# Shaping a nanobody against a RelE/StbE family toxin

The target is a bacterial type II toxin-antitoxin system mRNA interferase toxin of the RelE/StbE family.

Target sequence: MDKPCEVYASKRFERQLNKLPRYIQSSIQAWVASVEEEGVRKVRLLKGYHDEPLRGKRRGERSVRLSRAYRLFYTEDEHESFLIIRILEVNKHDY

Starting nanobody, numbered sequentially along its chain: DVQLQASGGGSVQAGGSLRLSCVASQNISDFNSLGWYRQVPGSQRERVALIWVILPIYAGSVEGRFTISRDNAKNSIYLQMNNLKPEDSAVYYCRASNFRSYWGQGTQVTVSS

Computed backbone of the complex, before any changes:
């Protein structure tokens, strides 16, 4: 098994979370639970999430598709014996 | 540092209920995660239930039977455990974390057939 993962919220993401639609909150809940239970690298293999590295100004970040309209952005860093997964924000694609 | 005091364990028969409490020495709103873990001798601690930011997250084996809650005014988190099974027997630990983990002393839960 990979190092244990712990998921943390940025202050920006904390402000967003309560305002997101319930189905997006549930999707985030499921993703967080899976990452902490199985490790981010195992969850990254699930094709439905479309977990991809970002380029350019956002290099070092990754995005996860929560729905057709919403993507979650995070970073991964090692800290002692575990991986810190920091959720930076959730963005909605305008319709 | 942060101190956590867990209580409420005990012995019950299968199907019974227990309520665990954990009191923190500082404001629990300061933590990213607040929750309960359990450990059977010879195994690693496993997650039971936590409040991640504002979202409750449960292990599959306890979902529907256990309920985590918090009371910010009392600096406390709780685990209501219903329909207990022998496999729920363990030492239960509360945990608070924000880049560092702080652990309470365990409270024993024993569920007999």
């Amino acid at each position: 098994m990979d190092k244990p993962c712990e998921v943390y919220a940025s202050k920006r993401f904390e402000r967003q979370l309560n305002k997101l639609p319930r189905y997006i909150q549930s999707s985030i809940q499921a993703w967080v639970a899976s990452v902490e239970e199985e490790g981010v690298r195992k969850v990254r293999l699930l094709k439905g999430y479309h977990d991809e590295p970002l380029r350019g100004k956002r290099r070092g970040e990754r995005s996860v598709r929560l729905s057709r309209a919403y993507r979650l952005f995070y970073t991964e860093d090692e800290h002692e014996s575990f991986l810190i997964i920091r959720i930076l924000e959730v963005n909605k694609h305008d319709y | 540092d942060v101190q956590l005091q867990a209580s409420g364990g005990g012995s019950v028969q299968a199907g019974g209920s227990l309520r665990l409490s954990c009191v923190a020495s500082q404001n629990i709103s300061d933590f990213n995660s607040l929750g309960w873990y359990r450990q059977v001798p010879g195994s690693q601690r496993e997650r039971v239930a936590l409040i991640w930011v504002i979202l409750p997250i449960y292990a599959g084996s306890v979902e529907g039977r256990f309920t985590i809650s918090r009371d910010n005014a009392k600096n406390s988190i709780y685990l209501q455990m219903n329909n207990l099974k022998p496999e729920d027997s363990a030492v239960y630990y509360c945990r608070a974390s924000n880049f560092r983990s702080y652990w309470g002393q365990g409270t024993q839960v024993t569920v007999s057939s």

All structures and binding effects described here are predicted by computer, and none has been measured in a laboratory.

## CDR3 and the target's strands

The first variant changes the binder's phenylalanine 99 to glycine, in CDR3, and scores below the starting design. Phe99 rests against target strand residues Tyr8, Ile84 and Arg86, while its backbone hydrogen-bonds to Tyr8. Glycine keeps that bond but has no side chain to cover the surface. Binder Ser97 gains a hydrogen bond to target Glu6, apparently too little to compensate.

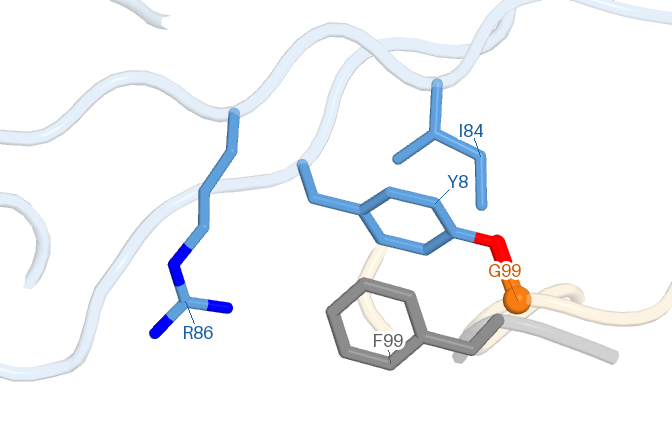
Binder phenylalanine 99 to glycine beside target Tyr8, Ile84 and Arg86, with the old side chain in gray, the new in orange and target residues in blue. Here and below, any dashes link polar atoms that lie close in one sampled model; the discussion ignores those that don't recur across predictions.

Next door in the binder, asparagine 98 to isoleucine is inferior to the start by the score. Either residue only grazes target Tyr8, but the neighbors shift: binder Ser97 comes up against Tyr8, while Phe99 loses its backbone bond and its packing with Tyr8 and Arg86. The branched isoleucine may favor a different loop shape.

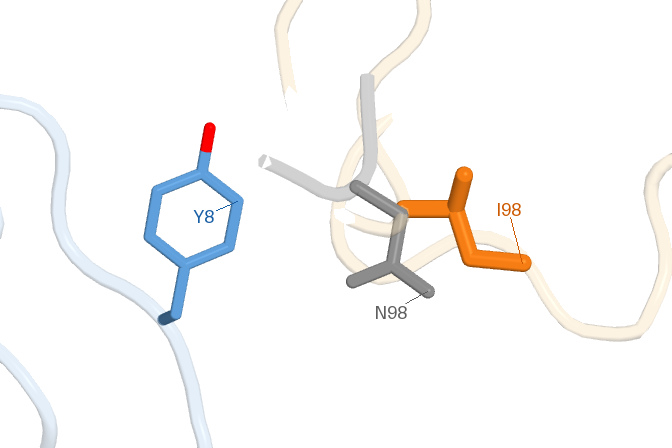
Binder asparagine 98 to isoleucine, shown with target Tyr8.

## CDR2 and the target's helices

Two CDR2 changes come together, valine 53 to arginine and isoleucine 54 to valine, and the variant scores far below the start. Both original side chains lie against target Leu17, and Ile54 also reaches Asn18. The variant cannot be placed reliably on the target. A charge beside a leucine could be to blame, as could the shorter side chain at 54.

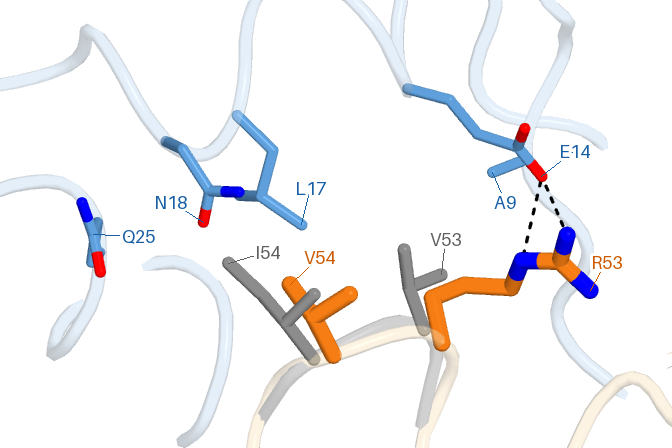
Binder valine 53 to arginine and isoleucine 54 to valine, with target Ala9, Glu14, Leu17, Asn18 and Gln25.

Changing leucine 50 to valine, also in CDR2, leaves the score about level with the start. Leu50 only brushes target Glu36, and the smaller valine makes no lasting contact, while binder Trp52 picks up target Ile28. The light touch on Glu36 seems dispensable.

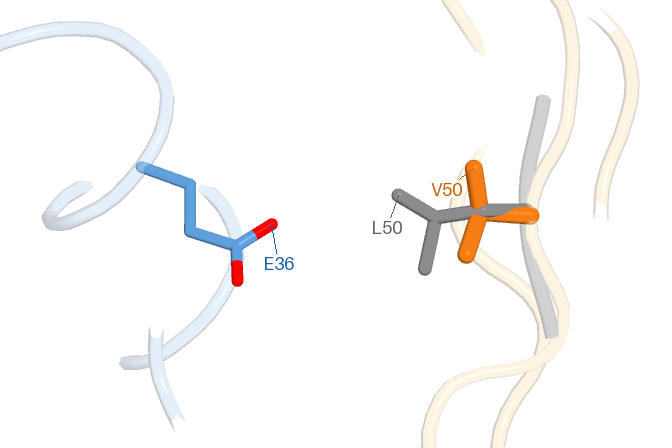
Binder leucine 50 to valine near target Glu36.

At the same position, leucine 50 to isoleucine scores above the start. Isoleucine skims target Glu36 just as leucine does, so the contacts do not explain the gain. Ile50 is carried forward in the best design so far.

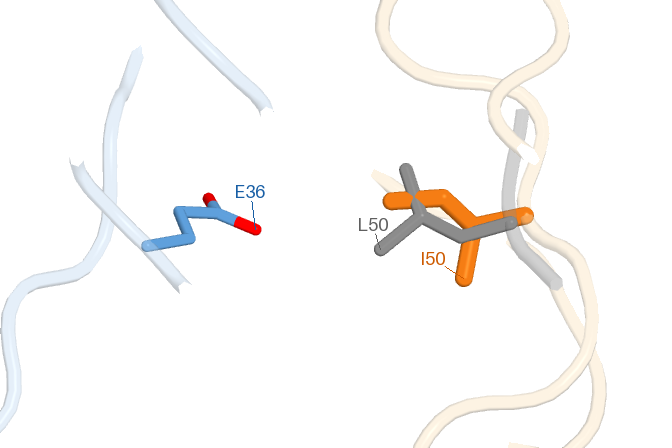
Binder leucine 50 to isoleucine near target Glu36.

## CDR1 and CDR3 around target Tyr8

In CDR1, asparagine 32 to arginine is far inferior by the score to the best design so far. Binder Asn32 lies against target Tyr8 and hydrogen-bonds to the backbone of Val7 and Ala9. Arginine retains Tyr8 and Val7 but loses Ala9, and binder Phe99 loses its backbone bond to Tyr8. A short amide, able to both donate and accept hydrogen bonds, probably fits this strand better than a long, charged side chain.

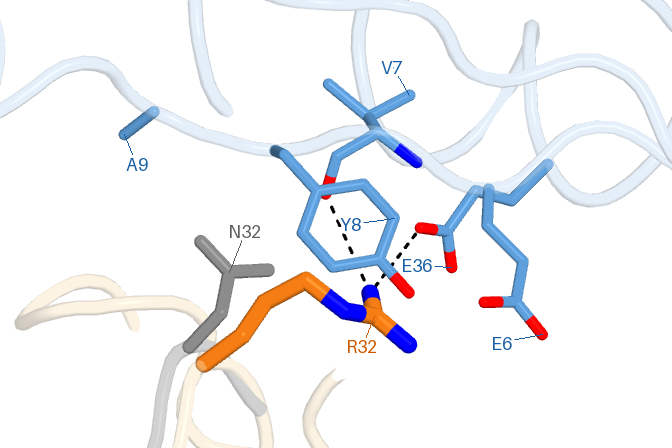
Binder asparagine 32 to arginine, with target Glu6, Val7, Tyr8, Ala9 and Glu36.

Pairing serine 97 to tryptophan with phenylalanine 99 to tyrosine, both in CDR3, gives a variant that scores above the best design so far. Where Ser97 offers a hydrogen bond to target Tyr8, tryptophan spreads across Glu6, Val7, Tyr8 and Ile84. Tyr99 lacks phenylalanine's backbone bond to Tyr8, but still leans on Tyr8 and Ile84, reaches target His79 and hydrogen-bonds to Arg86. Broader coverage of the strands plausibly helps, though neither change can be credited alone. Both are kept, alongside Ile50.

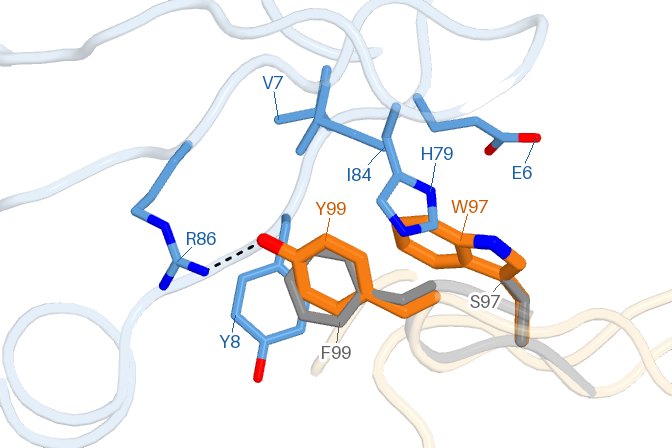
Binder serine 97 to tryptophan and phenylalanine 99 to tyrosine, with target Glu6, Val7, Tyr8, His79, Ile84 and Arg86.

With asparagine 32 to aspartate in CDR1 and serine 101 to aspartate in CDR3, the design scores far below the best so far. No trustworthy binding position emerges. Aspartate lacks the amide group with which Asn32 can donate a hydrogen bond to the target's backbone, which makes it a likely culprit. Ser101 has no stable contact to lose, but the extra charge there may also matter.

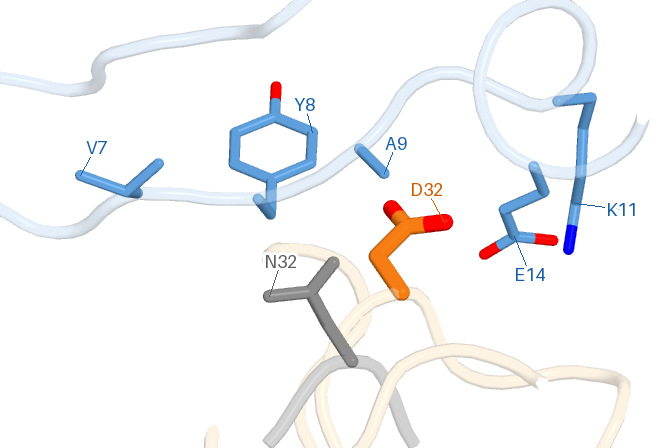
Binder asparagine 32 to aspartate, with target Val7, Tyr8, Ala9, Lys11 and Glu14.

## CDR2 beside target Leu17

Isoleucine 54 to glutamate, in CDR2, is far inferior to the best design so far by the score. Ile54 sits against target helix residues Leu17 and Asn18, and with glutamate the arrangement of the complex becomes uncertain. Burying a carboxylate against leucine would strip away its water without supplying a partner, a plausible reason for the drop.

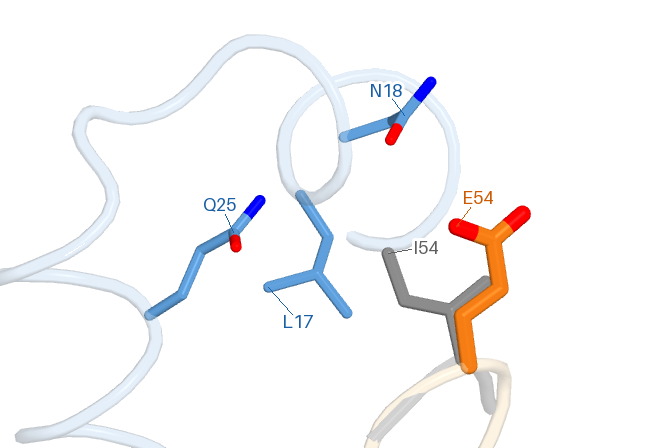
Binder isoleucine 54 to glutamate, laid onto the earlier design's pose, with target Leu17, Asn18 and Gln25.

One residue along, leucine 55 to aspartate also scores far below the best design so far. Binder Leu55 spans target Leu17 and Gln29, whereas the variant has no dependable placement. Aspartate is both shorter and charged, so it probably cannot supply the nonpolar contact that Leu17 favors.

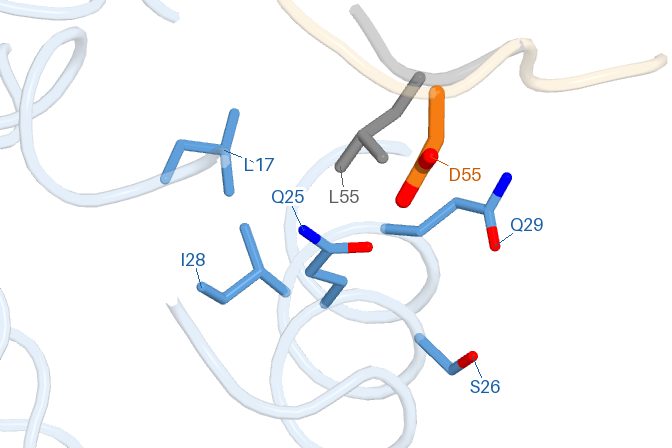
Binder leucine 55 to aspartate, laid onto the earlier design's pose, with target Leu17, Gln25, Ile28 and Gln29.

## The loops across strands and helices

In CDR3, arginine 95 to leucine yields a score far below that of the best design so far. Arg95 forms a salt bridge with target Glu6, while leucine finds no steady partner. Binder Trp97 gains a hydrogen bond to Glu6, and Tyr99 slips away from target His79. The neutral hydrogen bond appears to be a poor substitute for paired charges.

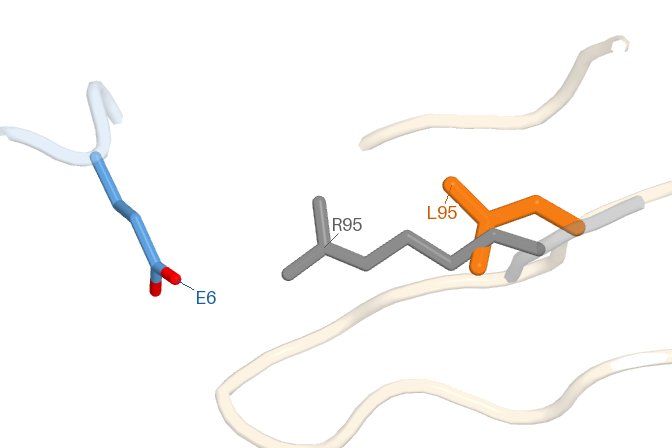
Binder arginine 95 to leucine beside target Glu6.

A variant combining proline 56 to isoleucine in CDR2 with tyrosine 99 to glycine in CDR3 is inferior by the score to the best design so far. The backbone hydrogen bond from binder Pro56 to target Gln29 dwindles to a faint touch, and binder Trp52 loses target Ile28. Glycine gives up Tyr99's hold on target Tyr8, His79, Ile84 and Arg86. That echoes the earlier glycine here, but either loop could account for the decline.

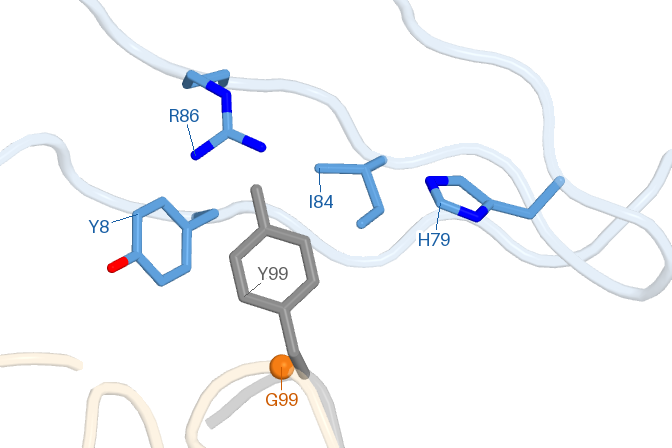
Binder tyrosine 99 to glycine, with target Tyr8, His79, Ile84 and Arg86.

Leucine 55 to tryptophan in CDR2, together with tryptophan 97 to phenylalanine in CDR3, scores far below the best design so far. Trp55 keeps target Leu17 and Gln29 and adds Gln25 and Ile28, but binder Trp52 loses Ile28 and binder Ile54 loses Asn18. Phe97 holds only target Glu6, letting go of Val7, Tyr8 and Ile84. New hydrogen bonds link binder Asn98 to target Tyr8 and the Tyr99 backbone to His79. Crowding in CDR2, thinner coverage by CDR3, or both may outweigh these additions.

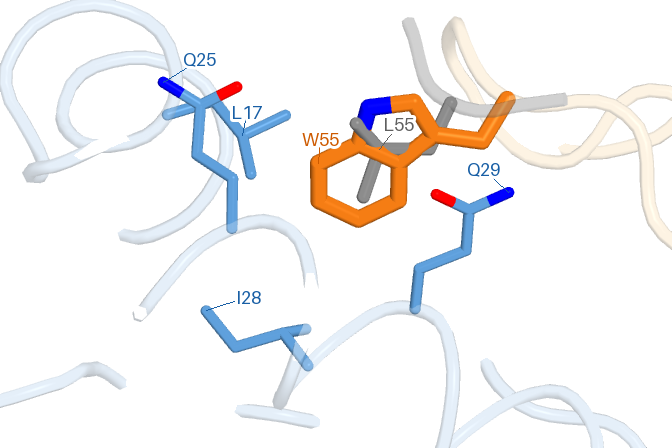
Binder leucine 55 to tryptophan, with target Leu17, Gln25, Ile28 and Gln29.

## Along the strand from target Glu6 to Ala9

Tyrosine 99 to valine, in CDR3, is superior by the score to the best design so far. Valine gives up the hydrogen bond to target Arg86, but still nestles against Tyr8, His79 and Ile84 and restores the backbone bond to Tyr8. Binder Trp52 now meets Tyr8 too, although Asn32 loses its bond to target Val7 and Trp97 leaves Glu6 and Val7. A compact nonpolar side chain may let the loop seat better. Val99 joins Ile50 and Trp97 in the best design so far.

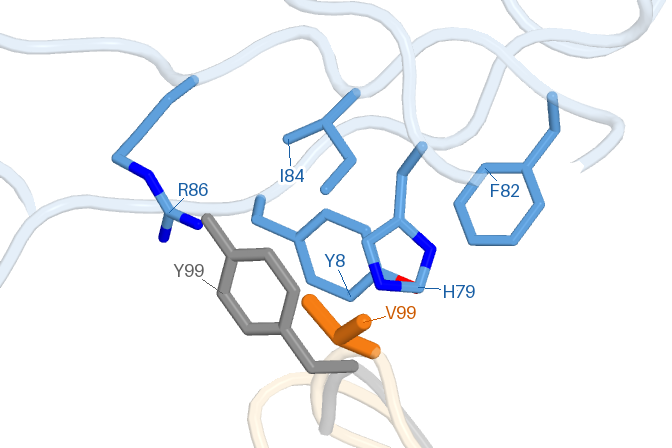
Binder tyrosine 99 to valine, with target Tyr8, His79, Phe82, Ile84 and Arg86.

Asparagine 32 to tyrosine in CDR1, combined with leucine 55 to isoleucine in CDR2, scores far below the best design so far. Before the changes, Asn32 touches target Tyr8 and bonds to the Ala9 backbone, and Leu55 contacts Leu17 and Gln29. Afterwards, the binder's position is too uncertain to read contacts from, so the changes cannot be judged separately.

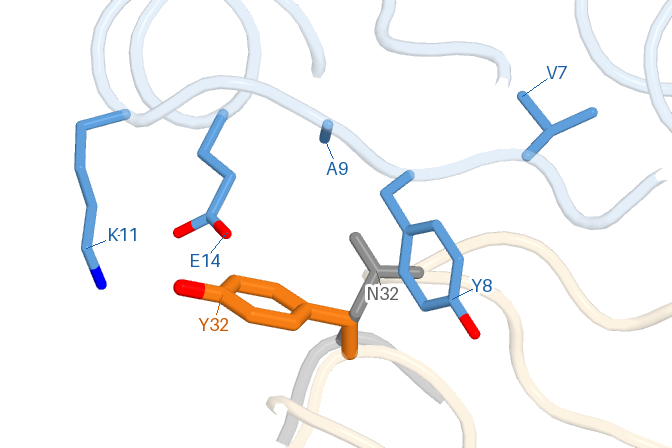
Binder asparagine 32 to tyrosine, laid onto the earlier design's pose, with target Val7, Tyr8, Ala9, Lys11 and Glu14.

On its own, asparagine 32 to tyrosine is far inferior by the score to the best design so far. The ring lies against target Tyr8, Ala9 and Glu14, but the hydrogen bond to the Ala9 backbone disappears. Binder Trp97 regains target Glu6, while Val99 loses Ile84. Extra bulk does not seem to replace a well-placed amide. This change could explain the previous result by itself, leaving the effect of isoleucine at 55 unresolved.

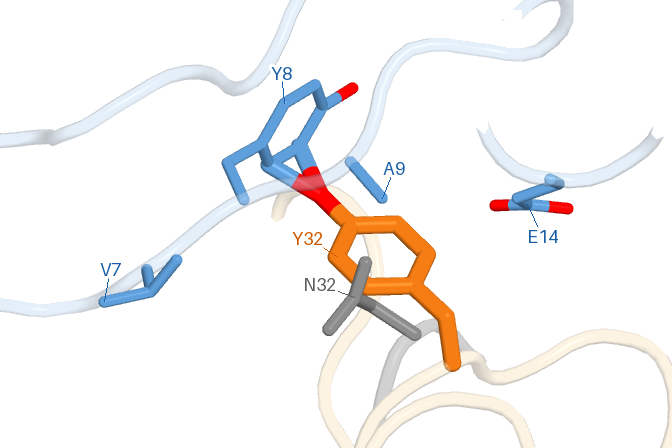
Binder asparagine 32 to tyrosine, with target Val7, Tyr8, Ala9 and Glu14.

Back in CDR3, valine 99 to serine scores far below the best design so far. Serine keeps only a glancing contact with target Ile84, losing His79 and both the packing and backbone bond with Tyr8. Binder Trp52 also leaves Tyr8. Gains elsewhere pair binder Asn32, Val53 and Trp97 with target Val7, Glu14 and Glu6, respectively. Together with the glycine variants, this suggests that position 99 needs enough nonpolar surface to cover its patch.

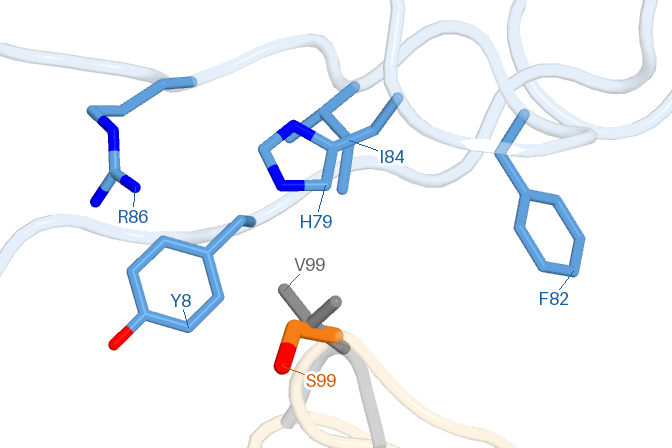
Binder valine 99 to serine, with target Tyr8, His79, Phe82, Ile84 and Arg86.

Changing arginine 95 to asparagine in CDR3 makes the design far inferior, by the score, to the best so far. The salt bridge to target Glu6 vanishes, and asparagine makes no lasting contact. Binder Asn32 regains target Val7 and Trp97 regains Glu6, but Trp52 loses Tyr8 and Val99 loses Ile84. Since polar and nonpolar replacements both fare poorly, arginine's charge and reach probably matter.

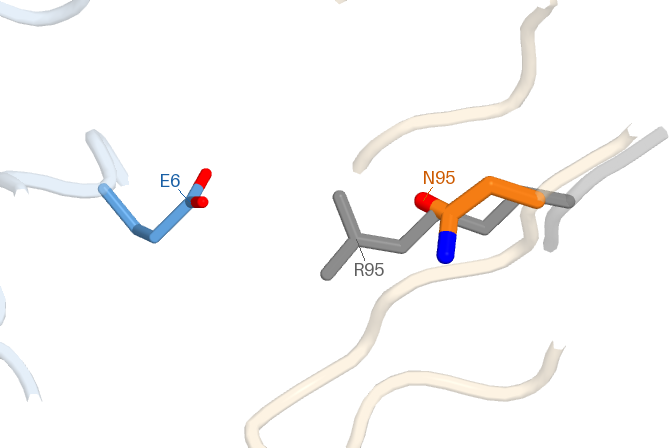
Binder arginine 95 to asparagine beside target Glu6.

## The whole interface

The best design overall carries leucine 50 to isoleucine, serine 97 to tryptophan and phenylalanine 99 to valine, the last reached by way of tyrosine. It scores far above the start, and its interface is predicted with confidence.

Final nanobody: DVQLQASGGGSVQAGGSLRLSCVASQNISDFNSLGWYRQVPGSQRERVAIIWVILPIYAGSVEGRFTISRDNAKNSIYLQMNNLKPEDSAVYYCRAWNVRSYWGQGTQVTVSS

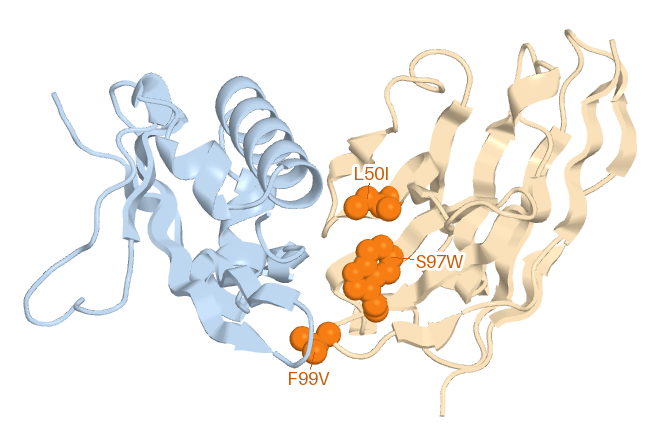
The whole final complex, with the target in pale blue, the binder in pale orange and side chains that differ from the start as orange spheres.

## What this target wants from a binder

Along the target's strands, the predictions favor a small amide at binder position 32 to bond with the Ala9 backbone, and a long, positive side chain at 95 to pair with Glu6. At 99, they favor a nonpolar residue covering target Tyr8, His79 and Ile84, with valine preferred to tyrosine. Binder Trp97 also rests on Tyr8, though its benefit is never tested alone.

Along the helices, the predictions favor keeping binder Val53, Ile54 and Leu55 as a nonpolar cluster around target Leu17. Isoleucine is preferred at binder position 50, for reasons the contacts leave open.

Other modelled contacts are worth preserving without having been tested individually. Binder Trp52 bonds to the target's Val7 backbone and reaches Tyr8, Ala9, Phe13, Ile28, Val32 and Ile87. The binder's Pro56 backbone bonds to target Gln29, its Ile57 covers Val32 and Ala33, and its framework Arg47 forms a salt bridge with Glu36.

The predictions argue against acidic residues at binder positions 54 and 55, bulky replacements at 32, removing the charge at 95, isoleucine at 98, and glycine or serine at 99.